# A nanobody interface on a YbjN domain

The target is a YbjN domain-containing protein from Chloroflexota, and the sequence used may be just one domain of it. Its site combines two helical stretches with an adjoining loop and the C-terminal tail. The binder is a 116-residue nanobody, numbered sequentially rather than by an antibody scheme. All structures and binding outcomes here are computed, not measured.

Target: MIQTYFNQLEAAFAQFTAVSFVLESAIHLEPRPGNQGYVYGTVVFTDQSRFFFREYLDVAAGKIEKLMYTYHYQDAANQLLFRYDNAQHKPALLFLEHKHIGDTDIIQADAPVLSEVLLEIAQMREWV

Starting nanobody: QVQLQESGGGLVQAGGSLRLSCVASGRTDGLEIFVWFRQAPGKERKFVAAILPQLPLYAESVKGRFTISRDNAKNTVHLQMNSLKPEDTAVYYCHSYDGRYDEKYWGKGTQVTVSS

Modelled complex:
């Protein structure tokens, strides 16, 4: 279960990052005991914007659950453009899963799929 | 210079199918990603589907109903649209990007109308 997910994620990441607007990319996958896993990766784009993600994974009831995740995109000046995560906030949000838009806005957003976030970046930068 | 030309639109009853085509001509060797957008009257353009060299991606609203594919030998991208709904009514645009020149290309669009 975890290894199948890792293989799919790695393949999608490799296919997406093979395009001309990606300068550098790296992904690291770590299986863990008890059908858990940890994955993290980075992408540097030709406009010097950067993407970082991580997923802590568990198998529950035959399904992959993302126990903790971050999908973080920033511009060349290190200013946050958006971030999806499920980290706890002070004060607490009405929803666990959320998206930061720039420095100030937070909205409810379900856990995304890595390829969807990568596509969102490409669309935001009009690469697609 | 690149030109994108869509075809295959038309009028179809709900539940029906259409197959759109987008033919790229000119300097096409740098085109890595093709995207279908759609625009309903008075609305913003919305993403429908994209195809990277080996990876199709879909808007949630069309997953399982639409299939994007490409034929690199013919510089053609297809969008097979099944189980069409009235809310799929829009002008469908083909789009591509050449990252070597930072150039974006759009077709003129093809109308899809789904009657209830």
């Amino acid at each position: 279960m975890i290894q199948t997910y890792f293989n799919q994620l790695e393949a999608a990441f490799a296919q997406f990052t093979a395009v001309s607007f990606v300068l550098e990319s790296a992904i690291h996958l770590e299986p863990r005991p008890g059908n858990q896993g940890y994955v993290y990766g980075t992408v540097v784009f030709t406009d010097q914007s950067r993407f970082f993600f991580r997923e802590y994974l568990d198998v529950a009831a035959g399904k992959i659950e993302k126990l903790m995740y971050t999908y973080h995109y920033q511009d060349a000046a290190n200013q946050l453009l958006f971030r999806y995560d499920n980290a706890q906030h002070k004060p607490a949000l009405l929803f666990l899963e959320h998206k930061h838009i720039g420095d100030t806005d937070i909205i409810q957003a379900d856990a995304p799929v890595l390829s969807e976030v990568l596509l969102e970046i490409a669309q935001m930068r009009e690469w697609v | 210079q690149v030109q994108l030309q869509e075809s295959g639109g038309g009028l179809v009853q709900a539940g029906g199918s259409l197959r759109l085509s987008c033919v790229a001509s000119g300097r096409t060797d740098g085109l890595e990603i093709f995207v279908w957008f759609r625009q309903a009257p008075g609305k913003e353009r919305k993403f429908v589907a994209a195809i990277l060299p080996q990876l199709p991606l879909y808007a949630e609203s069309v997953k399982g109903r639409f299939t994007i594919s490409r034929d690199n030998a013919k510089n053609t991208v297809h969008l097979q649209m099944n189980s069409l709904k009235p809310e799929d009514t829009a002008v469908y645009y083909c789009h591509s990007y050449d990252g070597r020149y930072d150039e974006k290309y759009w077709g003129k669009g093809t109308q899809v109308t789904v009657s209830s």

Each mutant derives from, and is compared with, the best design so far. Mutated residues are always the binder's, and the partners they contact are the target's.

## CDR2 and its neighbours at the helices

The first mutant, p.Leu57Ser + p.Gly99Glu, replaces a CDR2 leucine lying against Phe16 and Leu119 and a CDR3 glycine that grazes Ser20. The binder ends up weaker in the prediction. No reliable pose emerges; lost hydrophobic cover is a plausible cause, but either mutation could be responsible.

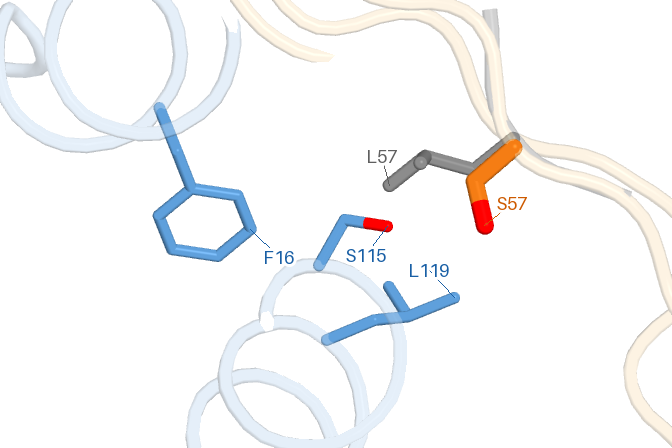
p.Leu57Ser overlaid on the earlier pose near Phe16 and Leu119, with the old side chain gray, the new one orange and target residues blue. Dashes in these pictures mark polar contacts in a single prediction; some don't hold up in repeat predictions, and the text doesn't count them.

The mutation p.Leu52Lys alters another contact with Phe16. Predicted affinity is compromised. The complex cannot be placed with confidence, perhaps because a charge is poorly accommodated against the aromatic ring.

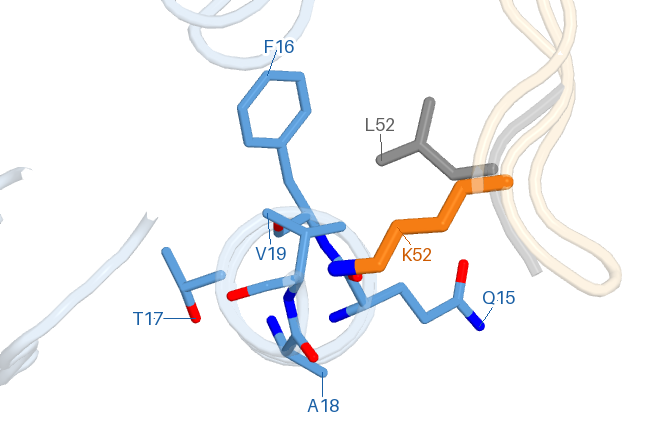
p.Leu52Lys overlaid on the earlier pose beside Phe16 and Val19.

Leu55 rests on Ala12 and Gln15. Introducing p.Leu55Phe produces essentially no net change in predicted binding, and the leucine stays. The ring meets Gln15 and Phe16, and binder Lys104 bonds to the Arg125 backbone, but binder Glu32 and Ile33 lose contacts. Gains and losses may cancel.

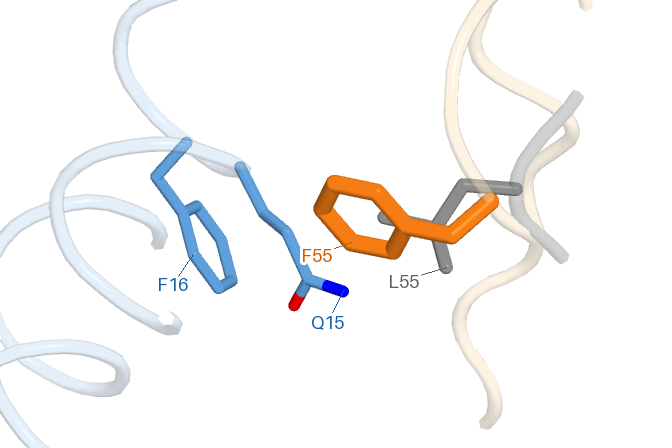
p.Leu55Phe with Gln15 and Phe16, the old binder overlaid on the new pose.

In CDR1, p.Ile33Leu + p.Val35Asp changes two residues touching Val128, of which Ile33 also meets Val19 and Phe21. The mutant is predicted to grip less firmly. Its pose is uncertain, though a carboxylate beside the hydrophobic terminal valine is a reasonable suspect.

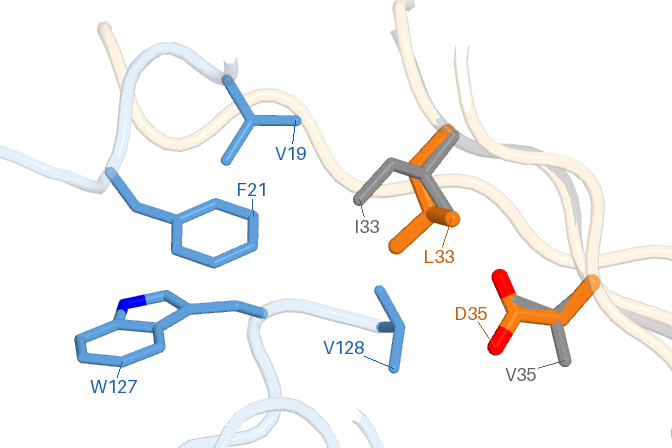
p.Ile33Leu + p.Val35Asp overlaid on the earlier pose near Val19, Phe21 and Val128.

Pro53 in CDR2 makes no lasting contact with the target. With p.Pro53Asn, predicted affinity rises sharply, and this becomes the best design so far. Asn53 hydrogen-bonds to the backbone of Gln15 and Ala18, while the backbone of binder Gln54 gains a bond to Gln15 and Leu57 reaches Ser115. The short amide probably anchors CDR2 to exposed main chain at the helix end, which proline cannot do.

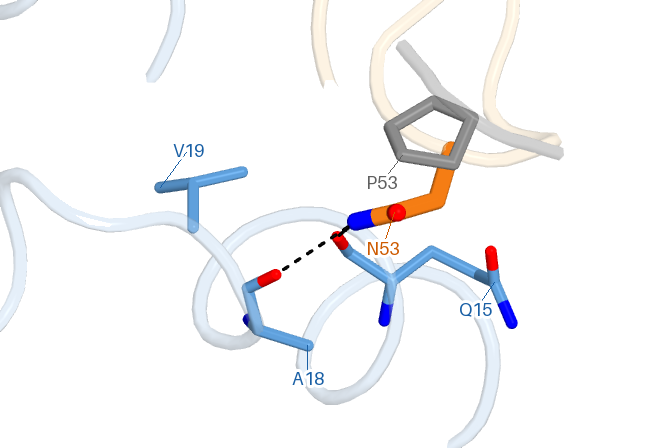
p.Pro53Asn beside Gln15, Ala18 and Val19.

The pair p.Asn53Leu + p.Pro56Lys replaces that amide and a proline with no steady partner. It severely impairs predicted binding. No dependable pose remains. Leucine cannot supply the side-chain hydrogen bonds, although losing the proline may also disturb the loop.

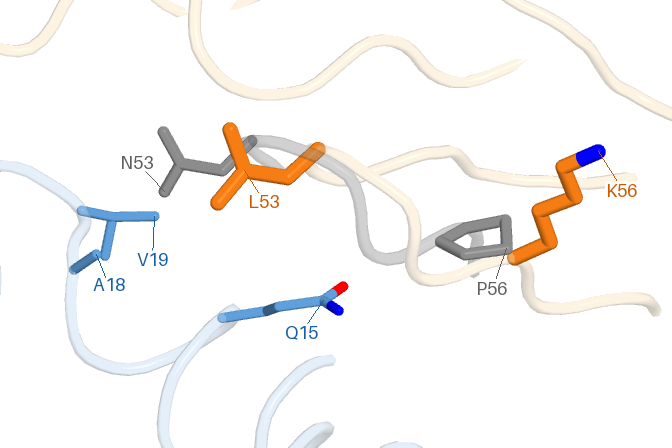
p.Asn53Leu + p.Pro56Lys near Gln15 and Ala18.

Leu57 now lies on Ser115 and Leu119, and Tyr58 only brushes Leu119. Swapping in p.Leu57Arg + p.Tyr58Phe leaves a much weaker predicted binder. The pose is unresolved; a long, charged arginine on the nonpolar patch seems likelier to blame than the missing hydroxyl.

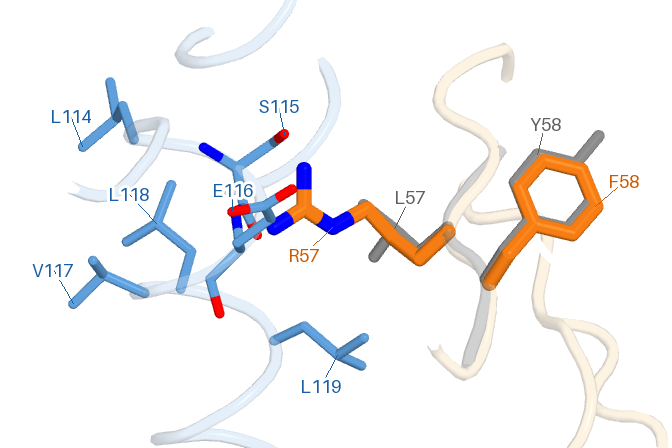
p.Leu57Arg + p.Tyr58Phe overlaid on the earlier pose along Ser115, Glu116 and Leu119.

The mutant p.Leu55Ser + p.Leu57Met changes the same leucine and the one covering Ala12, Gln15 and Phe16. Predicted affinity is badly compromised. Met57 touches Phe16 and Leu119, but Ser55 keeps only Gln15, to which it hydrogen-bonds. Binder Asn53 and Gln54 lose their bonds to Gln15, and framework Lys63 loses its salt bridge to Glu116. The leucines may therefore help position neighbouring polar contacts.

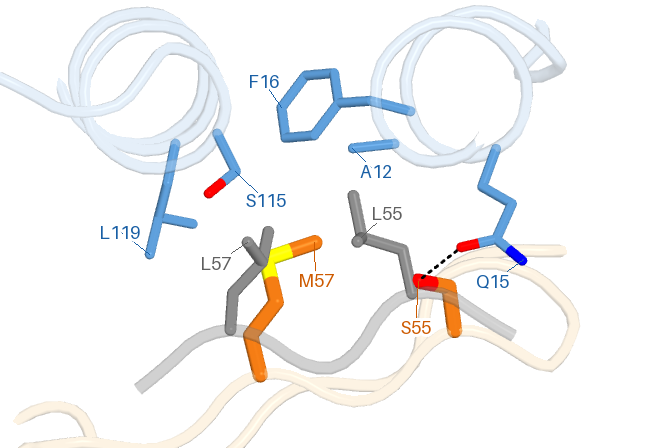
p.Leu55Ser + p.Leu57Met against Ala12, Gln15, Phe16 and Leu119.

## Around Phe16 and the Ser20 loop

Glu32 touches Val19 and bonds to the Ser20 backbone, while Leu52 contacts Phe16 and Val19. Introducing p.Glu32Asp + p.Leu52Ile produces a predicted gain in binding, and both mutations are carried forward. Asp32 only skims Ala18 and Val19, and Ile52 retains Phe16. These sparser contacts do not explain the gain, and neither mutation can be credited alone.

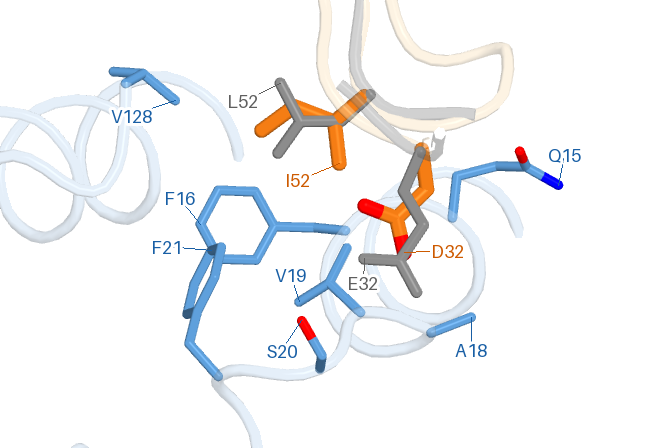
p.Glu32Asp + p.Leu52Ile around Phe16, Ala18, Val19 and Ser20.

The combination p.Leu55Phe + p.Arg100Asn alters the leucine on Ala12, Gln15 and Phe16 and a CDR3 arginine whose backbone bonds to Ser20. The mutant is expected to grip far less firmly. Phe55 keeps those partners and adds Ser115, whereas Asn100 scarcely reaches Ser20. Since Phe55 alone is neutral in the starting design, suspicion falls on Asn100, though the background now differs.

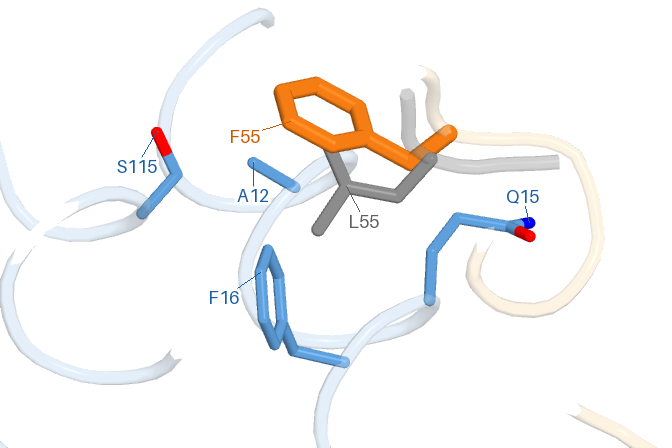
p.Leu55Phe with Ala12, Gln15, Phe16 and Ser115.

With p.Asn53Gln, which lengthens the amide bonded to the Gln15 and Ala18 backbone, modelled affinity falls steeply. Gln53 leans on Gln15 but makes neither bond. One extra methylene apparently puts the amide out of register, so reach matters as well as chemistry.

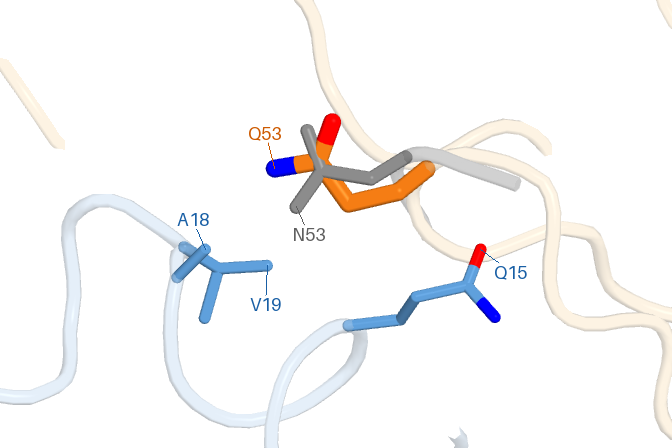
p.Asn53Gln beside Gln15 and Ala18.

The pair p.Ile52Tyr + p.Leu55Ile changes two residues on Phe16, the second also touching Ala12 and Gln15. It greatly impairs computed binding. No trustworthy pose results. Tyrosine may be too bulky, or the branching of isoleucine may fit poorly at position 55.

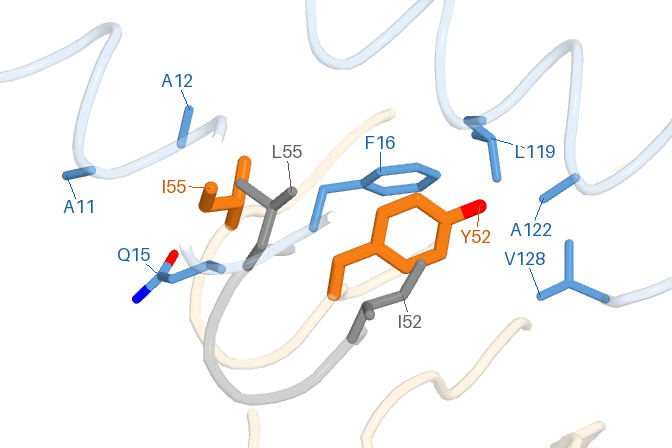
p.Ile52Tyr + p.Leu55Ile near Ala12, Gln15, Phe16 and Leu119.

Swapping in p.Ile52Trp changes that Phe16 contact alone, and the binder ends up far weaker in the prediction. Yet the indole bonds to the Phe16 backbone and touches Phe16, Val19, Phe21, Leu118, Leu119 and Ala122. Binder Leu57 loses Ser115 and Arg100 loses its bond to Ser20, suggesting that the ring displaces its neighbours. A broader contact need not be a better fit.

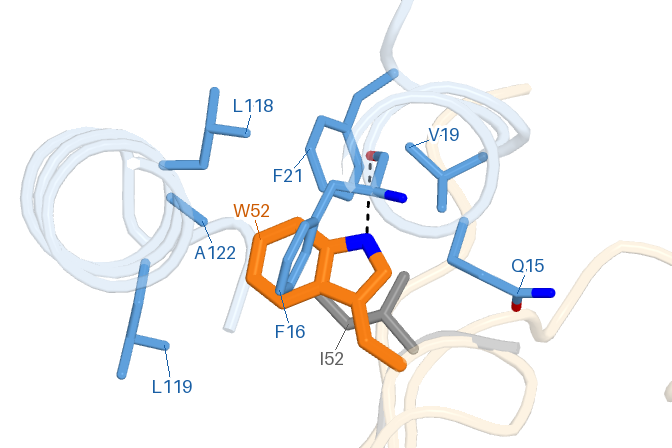
p.Ile52Trp among Phe16, Val19, Phe21, Leu118, Leu119 and Ala122.

## The C-terminal tail and adjoining surface

In CDR3, p.Tyr97Phe + p.Gly99Arg replaces a tyrosine lying on Phe21 and Trp127 and a glycine whose backbone bonds to Ser20. Predicted affinity is heavily compromised. Phe97 shifts to Trp127 and Val128, while Arg99 lies on Phe21 and Trp127 and bonds to the latter's backbone. The Ser20 bonds of binder residues 99 and 100 vanish, as does the salt bridge from Lys104 to Glu126. Arginine may crowd a close approach that glycine allows.

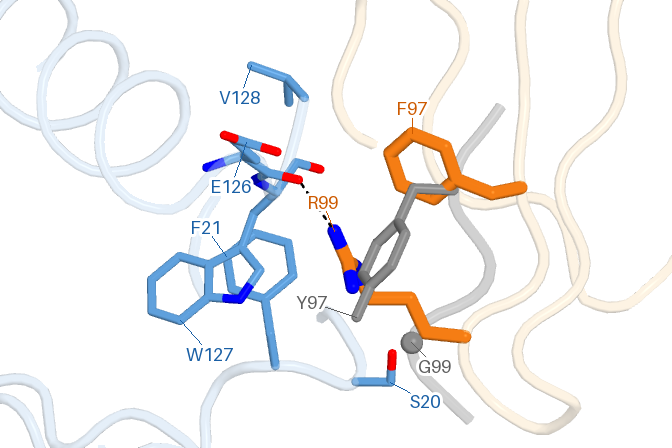
p.Tyr97Phe + p.Gly99Arg near Ser20, Phe21, Trp127 and Val128.

Ile33 contacts Val19 and Phe21, and Lys104 pairs with Glu126. Introducing p.Ile33Asn + p.Lys104His produces a gain in predicted binding, making this the best design so far. Asn33 only grazes Phe21 and Trp127, and His104 hardly meets Glu126. However, binder Asp32 now bonds to both the backbone and side chain of Ser20, which may outweigh the lost contacts, including Arg100's bond to that serine. The two mutations' shares are unknown.

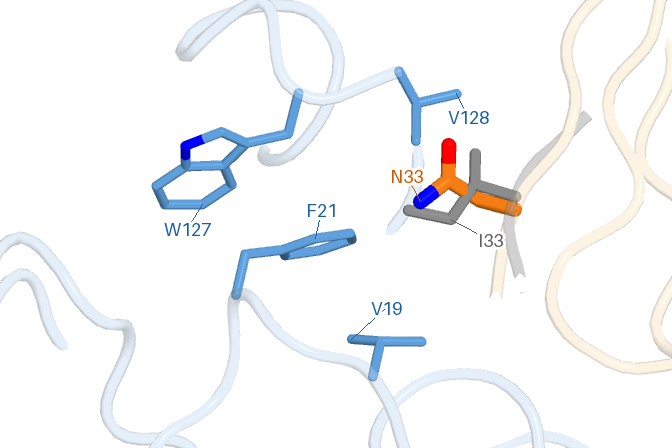
p.Ile33Asn near Val19, Phe21 and Trp127.

Asp98 makes only glancing contact with Ser20. The mutant p.Asp98Pro is predicted to grip much less firmly. With no reliable pose, one can only infer that proline distorts CDR3 between Tyr97 and Gly99, both of which engage the target.

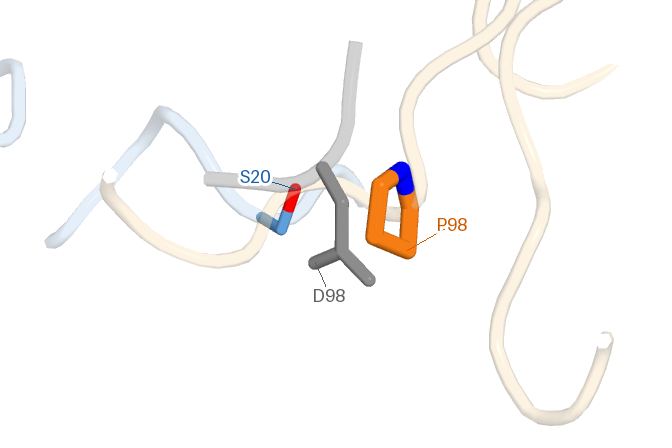
p.Asp98Pro overlaid on the earlier pose beside Ser20.

## The Phe16 patch and Ser20

The mutant p.Ile52His + p.Leu55Asn replaces the aliphatic cover on Phe16 and, at position 55, on Ala12 and Gln15. Computed affinity drops sharply. The pose is uncertain, but polar groups plausibly suit this largely nonpolar surface poorly.

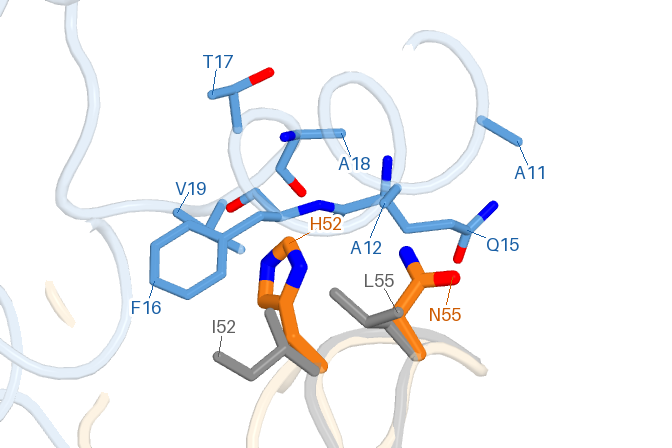
p.Ile52His + p.Leu55Asn overlaid on the earlier pose near Ala12, Gln15 and Phe16.

The pair p.Asp32Trp + p.Gly99Leu replaces two residues hydrogen-bonded to Ser20, the aspartate also touching Val19. It strongly impairs predicted binding. No convincing pose is found; both larger side chains could obstruct the approach to the serine.

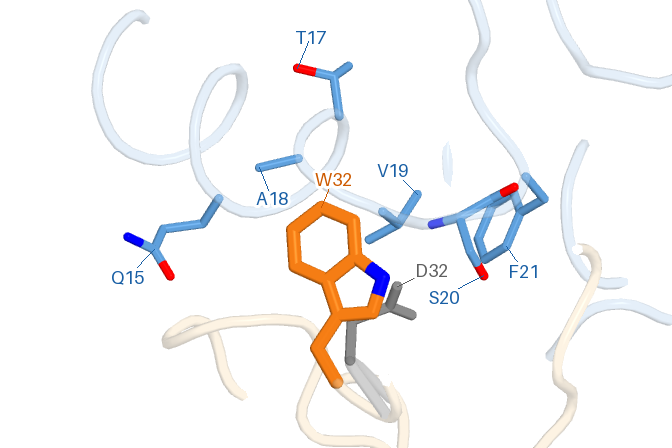
p.Asp32Trp + p.Gly99Leu, showing position 32 overlaid on the earlier pose near Val19 and Ser20.

## What the target asks of a binder

The best design overall carries p.Glu32Asp + p.Ile33Asn + p.Leu52Ile + p.Pro53Asn + p.Lys104His. It has a confidently modelled interface and is predicted to bind far better than the starting nanobody.

Final nanobody: QVQLQESGGGLVQAGGSLRLSCVASGRTDGLDNFVWFRQAPGKERKFVAAIINQLPLYAESVKGRFTISRDNAKNTVHLQMNSLKPEDTAVYYCHSYDGRYDEHYWGKGTQVTVSS

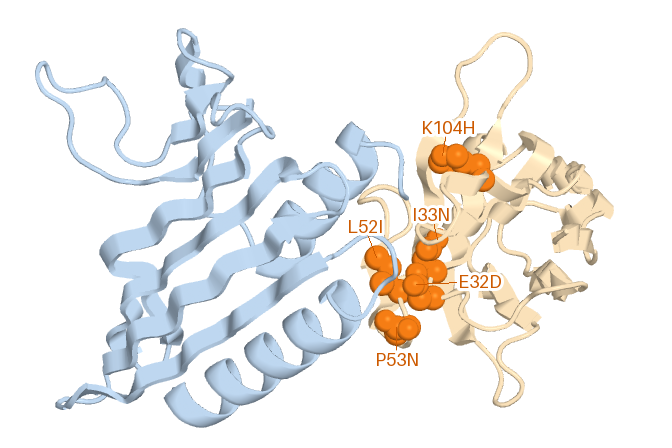
The final complex, with the target pale blue, the binder pale orange and side chains that differ from the start as orange spheres.

The predictions most clearly favor asparagine at binder position 53, sized to bond to the target backbone at Gln15 and Ala18. Around it, they favor moderate aliphatic side chains, Ile52, Leu55 and Leu57, over the target's Phe16 and neighbouring helical surface, with phenylalanine tolerated at 55 in the starting design. Target Ser20 is best met by Asp32 and the backbone of Gly99, although these preferences rest on paired mutations.

Binder Tyr97 covers Phe21 and Trp127, while Val35, Phe47 and Lys63 meet Val128, Leu119 and Glu116 respectively, though none is tested alone. A hydrophobic residue at 33 and the salt bridge to Glu126 appear dispensable.

The predictions disfavor charge or large rings at 52, a longer amide at 53 and proline at 98. Less certainly, they argue against polar residues at 55 and 57, an acid at 35, and added bulk at 32 or 99.